The target is an archaeal pyridoxamine 5'-phosphate oxidase family protein.

Target sequence: METGEEILNFFSNSCEAGKPLVWIATTYRGEPHVVPVCFVKPVGSDKVLIANNFVAKTVKNILRGSKVALGAVKFADGYVGYMLKGRAEVLESGELFESIKRLVEEKTKGKRKPVSAILVHIEKIYSLKPGVERKRIS

Starting minibinder sequence: SKLSKAFEKLMVEMFHKVMDFMQEGDPKRALAQLDAMRVEIKKAREEGADPLMAGAFQFLPDTTEDEIN

Predicted starting complex, target first:
Amino acid sequence: METGEEILNFFSNSCEAGKPLVWIATTYRGEPHVVPVCFVKPVGSDKVLIANNFVAKTVKNILRGSKVALGAVKFADGYVGYMLKGRAEVLESGELFESIKRLVEEKTKGKRKPVSAILVHIEKIYSLKPGVERKRIS
Amino acid sequence: SKLSKAFEKLMVEMFHKVMDFMQEGDPKRALAQLDAMRVEIKKAREEGADPLMAGAFQFLPDTTEDEIN
């Protein structure tokens, strides 16, 4: 079974070929919303930081109190995937926001400058590996 | 496979262009790029791409369009 660090690194990606795409799910008044996100990085052992380039509806849901789920699946050489659940906050300043802003600016050679970031505080981790009973692993 | 790797790379490159258009304040071009991605997914299916891979990437333009609109 993978460590917590290995699982969070599974979500680390800048929308690169060979890395799993990451989706974030939110809700508002019973209406679910899911969108892909780029520029995702782990923070410590229990948080994930996401650059906001164009996810205004997702951010609006979070600001109105939505919890979040993140999903990522890799299909090569067997099916490996995880779902992260937790609460989120939106950052528009501070060291964490600046850290992911620098990453986006570096990777896009200044072409993209995120206006905010989503900080996810992970509460539950689920393995999505097929064939065996699905279970919570944290 | 070699076809699956090339398709994945194309999808990621096209998606980055969607994000570039949104950064530029040009949602019309972003939406058009999503339609272009749909065309490429259709071509890949017709050329025998792995149906699981092509199906998984179909959600990329569909979910992104919902976010933009």
């Amino acid at each position: 079974m993978e460590t917590g660090e290995e699982i969070l690194n599974f979500f680390s990606n800048s929308c690169e070929a060979g890395k799993p795409l990451v989706w974030i799910a939110t809700t508002y008044r019973g209406e679910p919303h899911v969108v892909p996100v780029c520029f995702v990085k782990p923070v410590g052992s229990d948080k994930v930081l996401i650059a906001n380039n164009f996810v205004a509806k997702t951010v609006k849901n979070i600001l109105r109190g939505s919890k979040v789920a993140l999903g990522a699946v890799k299909f090569a050489d067997g099916y490996v995937g995880y779902m992260l659940k937790g609460r989120a906050e939106v950052l528009e300043s501070g060291e964490l926001f600046e850290s992911i802003k620098r990453l986006v600016e570096e990777k896009t050679k200044g072409k993209r400058k995120p206006v905010s970031a989503i900080l996810v505080h992970i509460e539950k981790i689920y393995s999505l590996k097929p064939g065996v009973e699905r279970k919570r692993i944290s | 496979s070699k076809l699956s790797k090339a398709f994945e790379k194309l999808m990621v490159e096209m998606f980055h262009k969607v994000m570039d258009f949104m950064q530029e304040g040009d949602p019309k071009r972003a939406l058009a790029q999503l339609d272009a991605m749909r065309v490429e997914i259709k071509k890949a299916r017709e050329e025998g791409a792995d149906p699981l891979m092509a199906g998984a990437f179909q959600f990329l333009p569909d979910t992104t369009e919902d976010e933009i609109n």

All structures and outcomes described here are computed predictions, untested by experiment.

## Step 1: Position 16

Changing the binder's histidine 16 to arginine appears unfavorable to predicted binding. His16, in helix 1, hydrogen-bonds to the target's Arg112 and to the backbone of its Ser14 and Cys15, while resting against Cys15 and Phe39. The variant has no reliable bound structure, but a long, positive side chain plausibly sits poorly beside the target's own arginine. The starting sequence remains the working design.

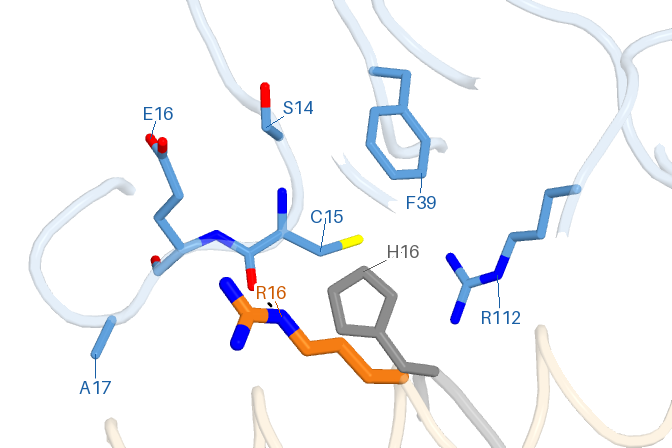
Histidine 16 (gray) to arginine (orange), with target residues including Ser14, Cys15, Phe39 and Arg112 in blue. Dashes in these pictures mark polar contacts in a single prediction; the description keeps to bonds found in a majority of the models.

## Step 2: Positions 15, 24 and 57

With phenylalanine 15 to methionine, glutamate 24 to proline and phenylalanine 57 to asparagine, the complex is predicted to be much looser. In the working design, Phe15 lies against the target's Cys15, Pro36, Cys38 and Phe54, and Phe57 in helix 3 meets target Leu21. Binder Glu24 has no lasting contact. The variant cannot be placed with confidence. Losing the aromatic rings may remove hydrophobic packing, and proline may disturb helix 1, but these effects cannot be separated.

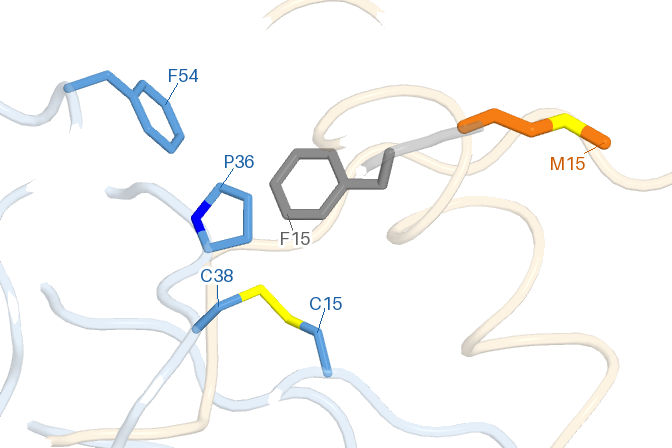
Phenylalanine 15 to methionine, overlaid on the earlier design's pose, with target Cys15, Pro36, Cys38 and Phe54.

## Step 3: Positions 8, 52 and 66

The expected effect of glutamate 8 to methionine, leucine 52 to isoleucine and aspartate 66 to isoleucine is weaker binding. Binder Glu8 touches target Ala17 and hydrogen-bonds to the backbone of Gly18, a bond a methionine side chain would not replace. In helix 3, Leu52 has no regular partner, and Asp66 bonds through its backbone to target Lys57. Without a dependable model of the new complex, the cause stays open.

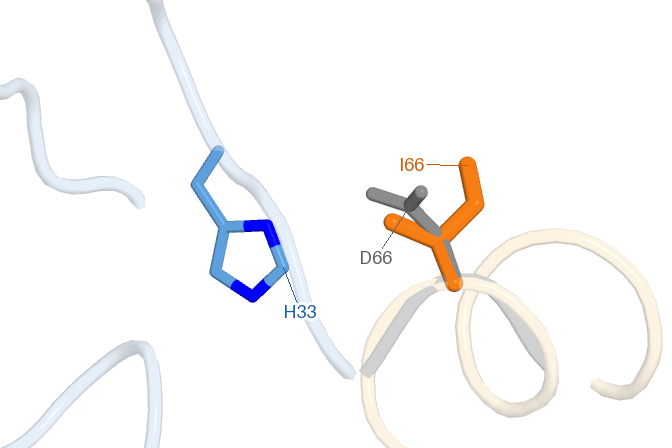
Aspartate 66 to isoleucine, overlaid on the earlier design's pose, with target His33.

## Step 4: Positions 16, 56 and 63

A binder carrying histidine 16 to glutamate, alanine 56 to tryptophan and threonine 63 to tryptophan underperforms the working design in predicted binding. The substitutions remove the hydrogen-bonding histidine and enlarge two small helix 3 residues, Ala56 against target Phe75 and Thr63 against target Val34. Crowding by the indole rings is a reasonable guess, although the variant's position on the target is uncertain.

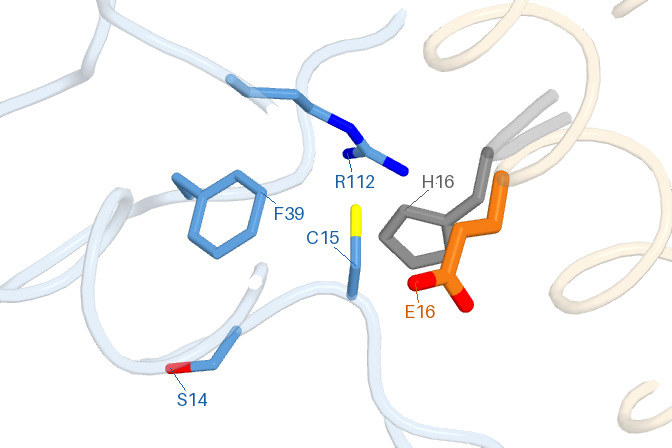
Histidine 16 to glutamate, with target Ser14, Cys15, Phe39 and Arg112.

## Step 5: Positions 4, 16 and 19

For serine 4 to asparagine, histidine 16 to asparagine and methionine 19 to leucine, predicted affinity is improved. Position 4 has no steady contact before or after. Asn16 keeps hydrogen bonds to the target's Cys15 backbone and Arg112, but gives up histidine's packing and its bond to Ser14. Leu19 still meets target Phe54 and Arg112, though no longer Cys38, and binder Phe15 loses target Cys15 and Cys38.

These losses do not explain the gain, and no single substitution can be credited. All three enter the working design.

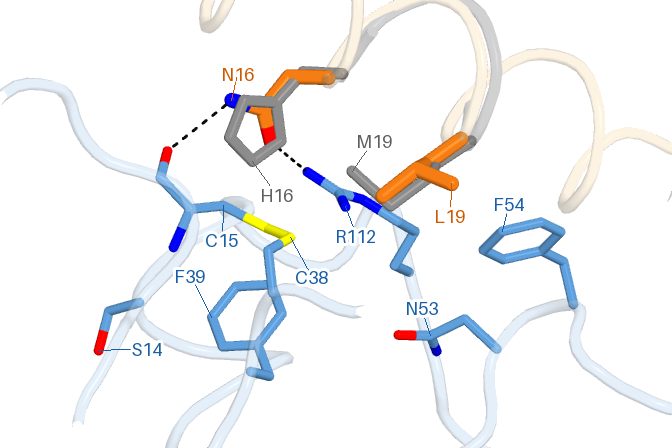
Histidine 16 to asparagine and methionine 19 to leucine, with target Cys15, Cys38, Phe54 and Arg112.

## Step 6: Position 19

Placed in the working design, leucine 19 to glutamate seems unfavorable to modelled binding. Glu19 keeps leucine's contacts with target Phe54 and Arg112 and adds a salt bridge to that arginine. Elsewhere, binder Phe15 regains target Cys38, while the binder's C-terminal end loses packing on His33 and a hydrogen bond to Lys57. Stripping water from a carboxylate beside an aromatic ring may cost more than the salt bridge repays. Leu19 stays.

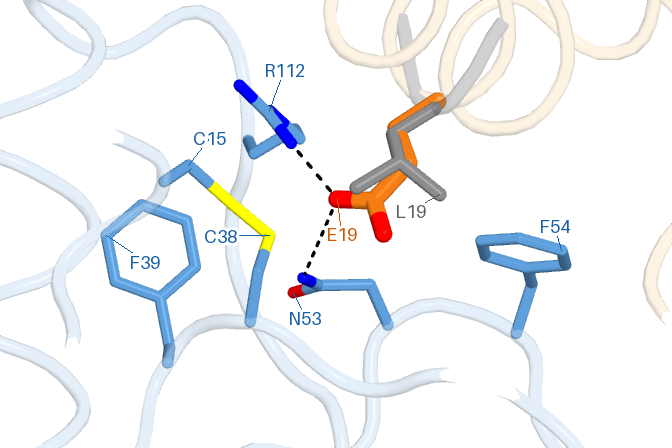
Leucine 19 to glutamate, with target Cys38, Asn53, Phe54 and Arg112.

## Step 7: Positions 8, 57 and 59

The complex bearing glutamate 8 to arginine, phenylalanine 57 to valine and phenylalanine 59 to tyrosine is computed to be far looser. The substitutions reverse a charge beside target Ala17 and Gly18, shorten the side chain that reaches target Leu21, and add a hydroxyl to the ring lying on target Trp23. Any of these could contribute, and no trustworthy bound arrangement emerges to distinguish them.

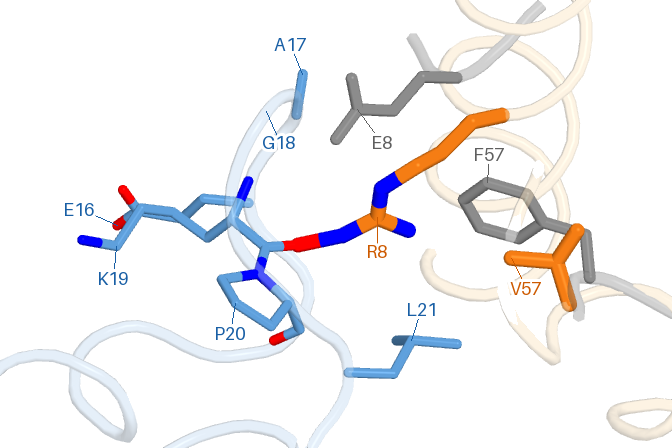
Glutamate 8 to arginine and phenylalanine 57 to valine, with target Ala17, Gly18 and Leu21.

## Step 8: Positions 59 and 63

Phenylalanine 59 to tyrosine, together with threonine 63 to glutamate, is expected to weaken binding greatly. Both original residues touch target Trp23, and Thr63 also hydrogen-bonds to it and contacts target Val34. The new contacts are unknown, but this largely nonpolar patch may resist added polarity and charge. Tyr59 features in this loss and the previous one, though neither tests it alone.

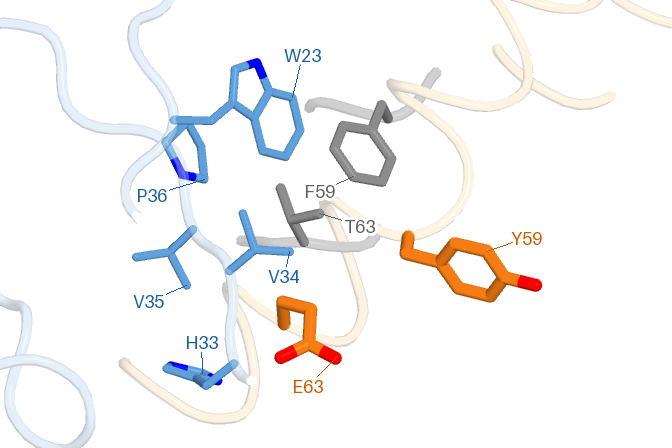
Threonine 63 to glutamate and phenylalanine 59 to tyrosine, with target Trp23, Val34 and Pro36.

## Step 9: Position 20

The binder carrying aspartate 20 to arginine falls far short of the working design in predicted binding. Asp20, in helix 1, lies against target Lys111 and forms a salt bridge with target Arg112. The variant finds no convincing placement. Because this substitution stands alone, the inference is fairly direct: attraction to a positive patch probably becomes repulsion.

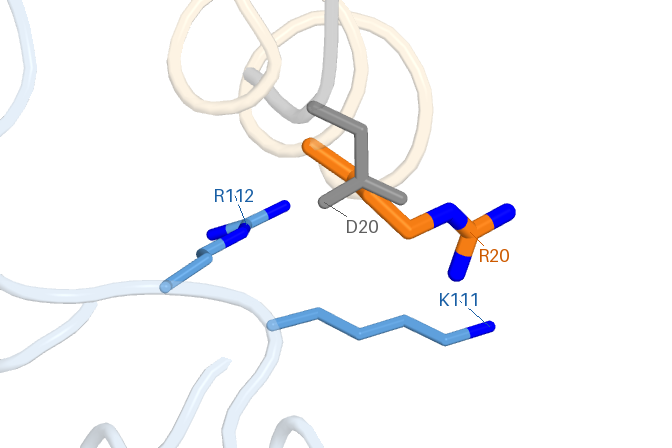
Aspartate 20 to arginine, with target Lys111 and Arg112.

## Step 10: Position 60

With leucine 60 to methionine, computed affinity rises above that of the working design. Leu60, in helix 3, contacts the target's Leu21, Trp23 and Pro36. Met60 keeps Trp23 and Pro36, and binder Thr64 now reaches Pro36 as well. An unbranched, flexible hydrophobic side chain may let the helix settle more comfortably on this surface. Met60 is carried forward.

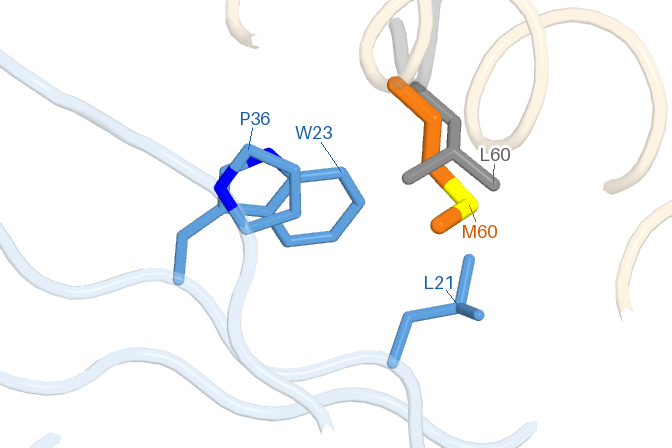
Leucine 60 to methionine, with target Leu21, Trp23 and Pro36.

## Step 11: Positions 19, 53 and 56

Leucine 19 to asparagine, methionine 53 to isoleucine and alanine 56 to asparagine together appear unfavorable to predicted binding. Asn19 keeps leucine's partners and adds hydrogen bonds to target Asn53. Asn56 still touches target Phe75, but Ile53 loses methionine's contact with that ring. Although some contacts form elsewhere, binder Glu8 releases target Ala17 and Gly18, and binder Phe59 leaves Trp23. As in step 6, new polar bonds at position 19 accompany a poorer result, though here the other substitutions may be responsible.

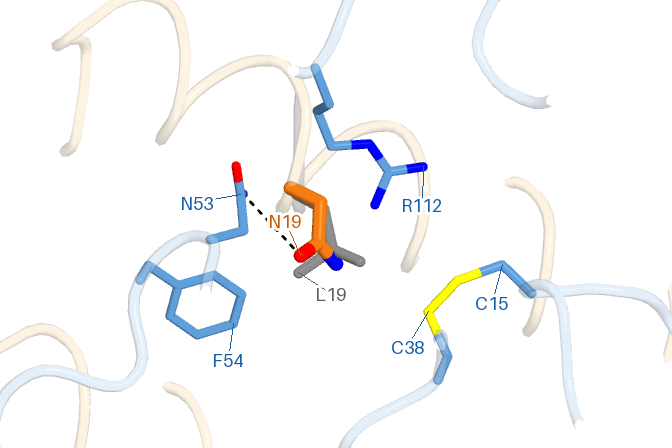
Leucine 19 to asparagine, with target Asn53, Phe54 and Arg112.

## Step 12: Position 12

With valine 12 to glutamine, the modelled complex is much looser than that of the working design. Val12 presents a nonpolar surface from helix 1 to Glu16 and Ala17 in a target loop. No reliable structure shows what glutamine does, but its polar amide may be a poor replacement for that surface.

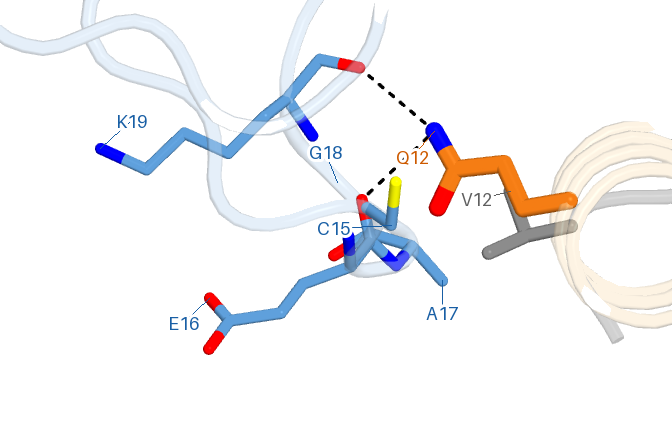
Valine 12 to glutamine, with the target loop from Cys15 to Lys19.

## Step 13: Position 67

The predicted effect of glutamate 67 to aspartate is much weaker binding. Glu67, near the end of helix 3, hydrogen-bonds to the target's His33 and to the backbone of its Ala56 and Lys57. Asp67 keeps the bonds to His33 and Lys57, but loses the one to Ala56 along with packing on target Phe54, Val55 and Lys57. Binder Thr63 and Asp66 also lose hydrogen bonds. In this design, a side chain shorter by one methylene group may unsettle the end of the helix.

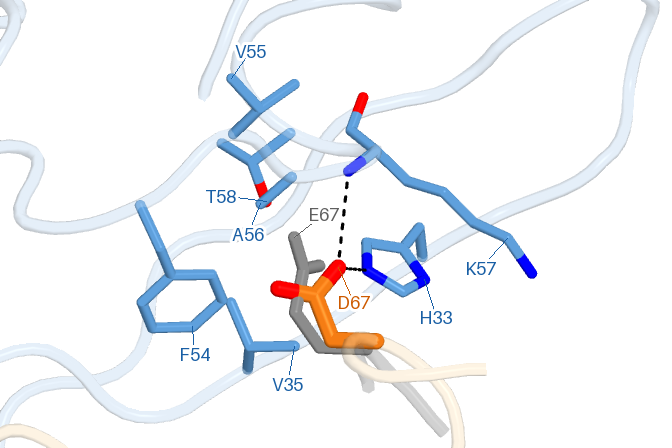
Glutamate 67 to aspartate, with target His33, Val35 and Phe54 through Thr58.

## Step 14: Positions 16 and 24

A binder with asparagine 16 to glutamine and glutamate 24 to aspartate greatly underperforms the working design in computed binding. Gln16 preserves the hydrogen bonds to target Cys15 and Arg112 and adds packing on Cys15. Asp24 gains a salt bridge to target Lys111 where glutamate had no steady partner. In helix 3, however, Thr63 loses its bond to target Trp23, and Thr64 leaves target Pro36. The local contacts do not explain so large a decline.

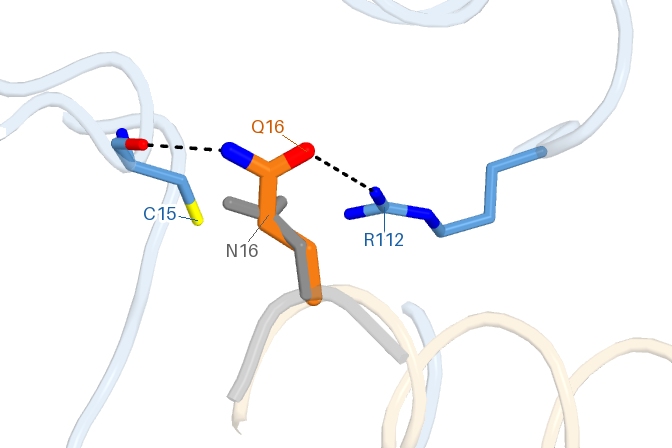
Asparagine 16 to glutamine, with target Cys15 and Arg112.

## Step 15: Position 61

For proline 61 to alanine, predicted affinity is improved. Neither residue consistently touches the target, and the only changes in contact are losses: binder Met60 with Trp23, Thr64 with Pro36, and Asp66 with His33. The explanation may instead lie within the binder. Proline lacks the amide hydrogen needed for helical hydrogen bonding, so alanine could stabilize helix 3. Ala61 joins the working design.

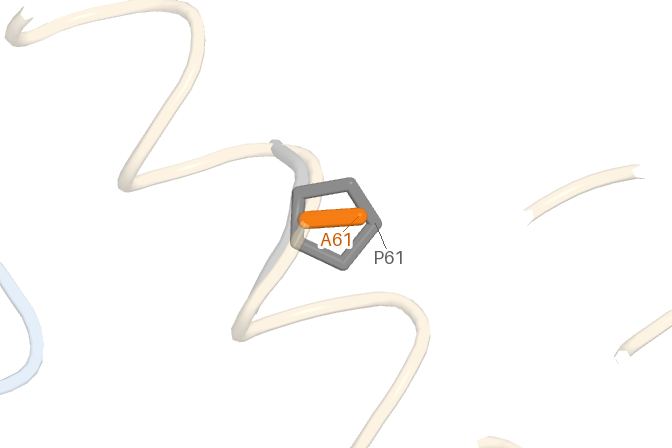
Proline 61 to alanine, with no target residue near enough to be drawn.

## Step 16: Positions 12 and 67

Valine 12 to leucine, combined with glutamate 67 to aspartate, seems favorable to modelled binding. Leu12 keeps target Glu16 and Ala17 and extends to Cys15, while binder Phe15 regains target Cys15 and Cys38. Asp67 holds target His33 and Val35 but gives up glutamate's contacts with Val55, Ala56 and Lys57.

Aspartate alone is strongly unfavorable in step 13, so better packing around Leu12 may outweigh a cost at position 67. However, Ala61 is now present and could change what the end of the helix prefers. Both substitutions are kept, with the credit unassigned.

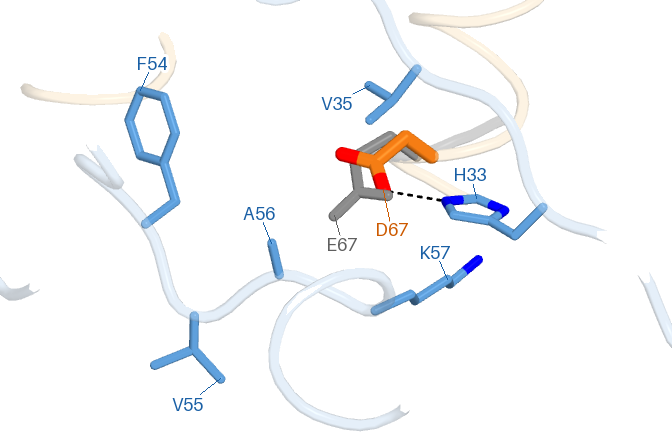
Glutamate 67 to aspartate, with target His33, Val35 and Phe54 through Lys57.

## Step 17: Positions 63 and 67

The expected effect of threonine 63 to tryptophan and aspartate 67 to histidine is far weaker binding. Thr63 hydrogen-bonds to target Trp23 and touches Val34, while Asp67 bonds to target His33 and touches Val35. The variant has no dependable bound structure. Bulky rings may crowd these target strands and disrupt the polar pairings, consistent with the loss involving Trp63 in step 4. Neither substitution is kept.

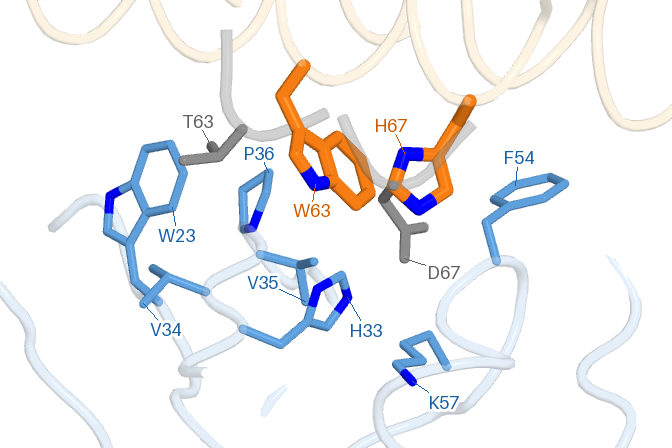
Threonine 63 to tryptophan and aspartate 67 to histidine, with target Trp23, His33, Val34 and Val35.

## The resulting design

The best design overall comes from step 16 and is predicted to bind far better than the start, with a confidently modelled interface. It carries Asn4, Leu12, Asn16, Leu19, Met60, Ala61 and Asp67.

Final sequence: SKLNKAFEKLMLEMFNKVLDFMQEGDPKRALAQLDAMRVEIKKAREEGADPLMAGAFQFMADTTEDDIN

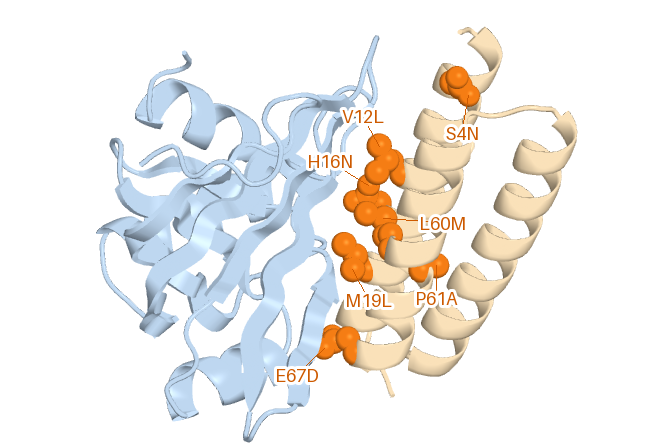
The whole final complex, with the target in pale blue, the binder in pale orange and the side chains that differ from the start as orange spheres.

Along binder helix 1, the predictions favor hydrophobic packing flanked by short polar side chains. Leu12 and Phe15 cover the target's Cys15 region, with Phe15 also reaching Pro36 and Cys38. Binder Met22 and Gln23 meet target Phe54, and Glu8 bonds to the target's Gly18 backbone. Around target Arg112, the favored arrangement is a small amide at 16, a nonpolar residue at 19 and a negative charge at 20.

Along helix 3, they favor nonpolar residues at 52, 53 and 56 against target Phe75, phenylalanines at 57 and 59 against target Leu21 and Trp23, and methionine at 60 against target Pro36. Helix-forming alanine suits position 61, a small hydrogen-bonding threonine suits 63, and an acid at 67 pairs with target His33, though its best length may depend on the surrounding sequence. Several of these preferences rest only on modelled contacts or grouped substitutions.

The predictions most directly disfavor arginine at 16 or 20, glutamine at 12 and glutamate at 19. Less certainly, they argue against removing the rings at 15 and 57 or putting bulk or charge at 63. An added hydrogen bond or salt bridge is not in itself a sign of better predicted binding.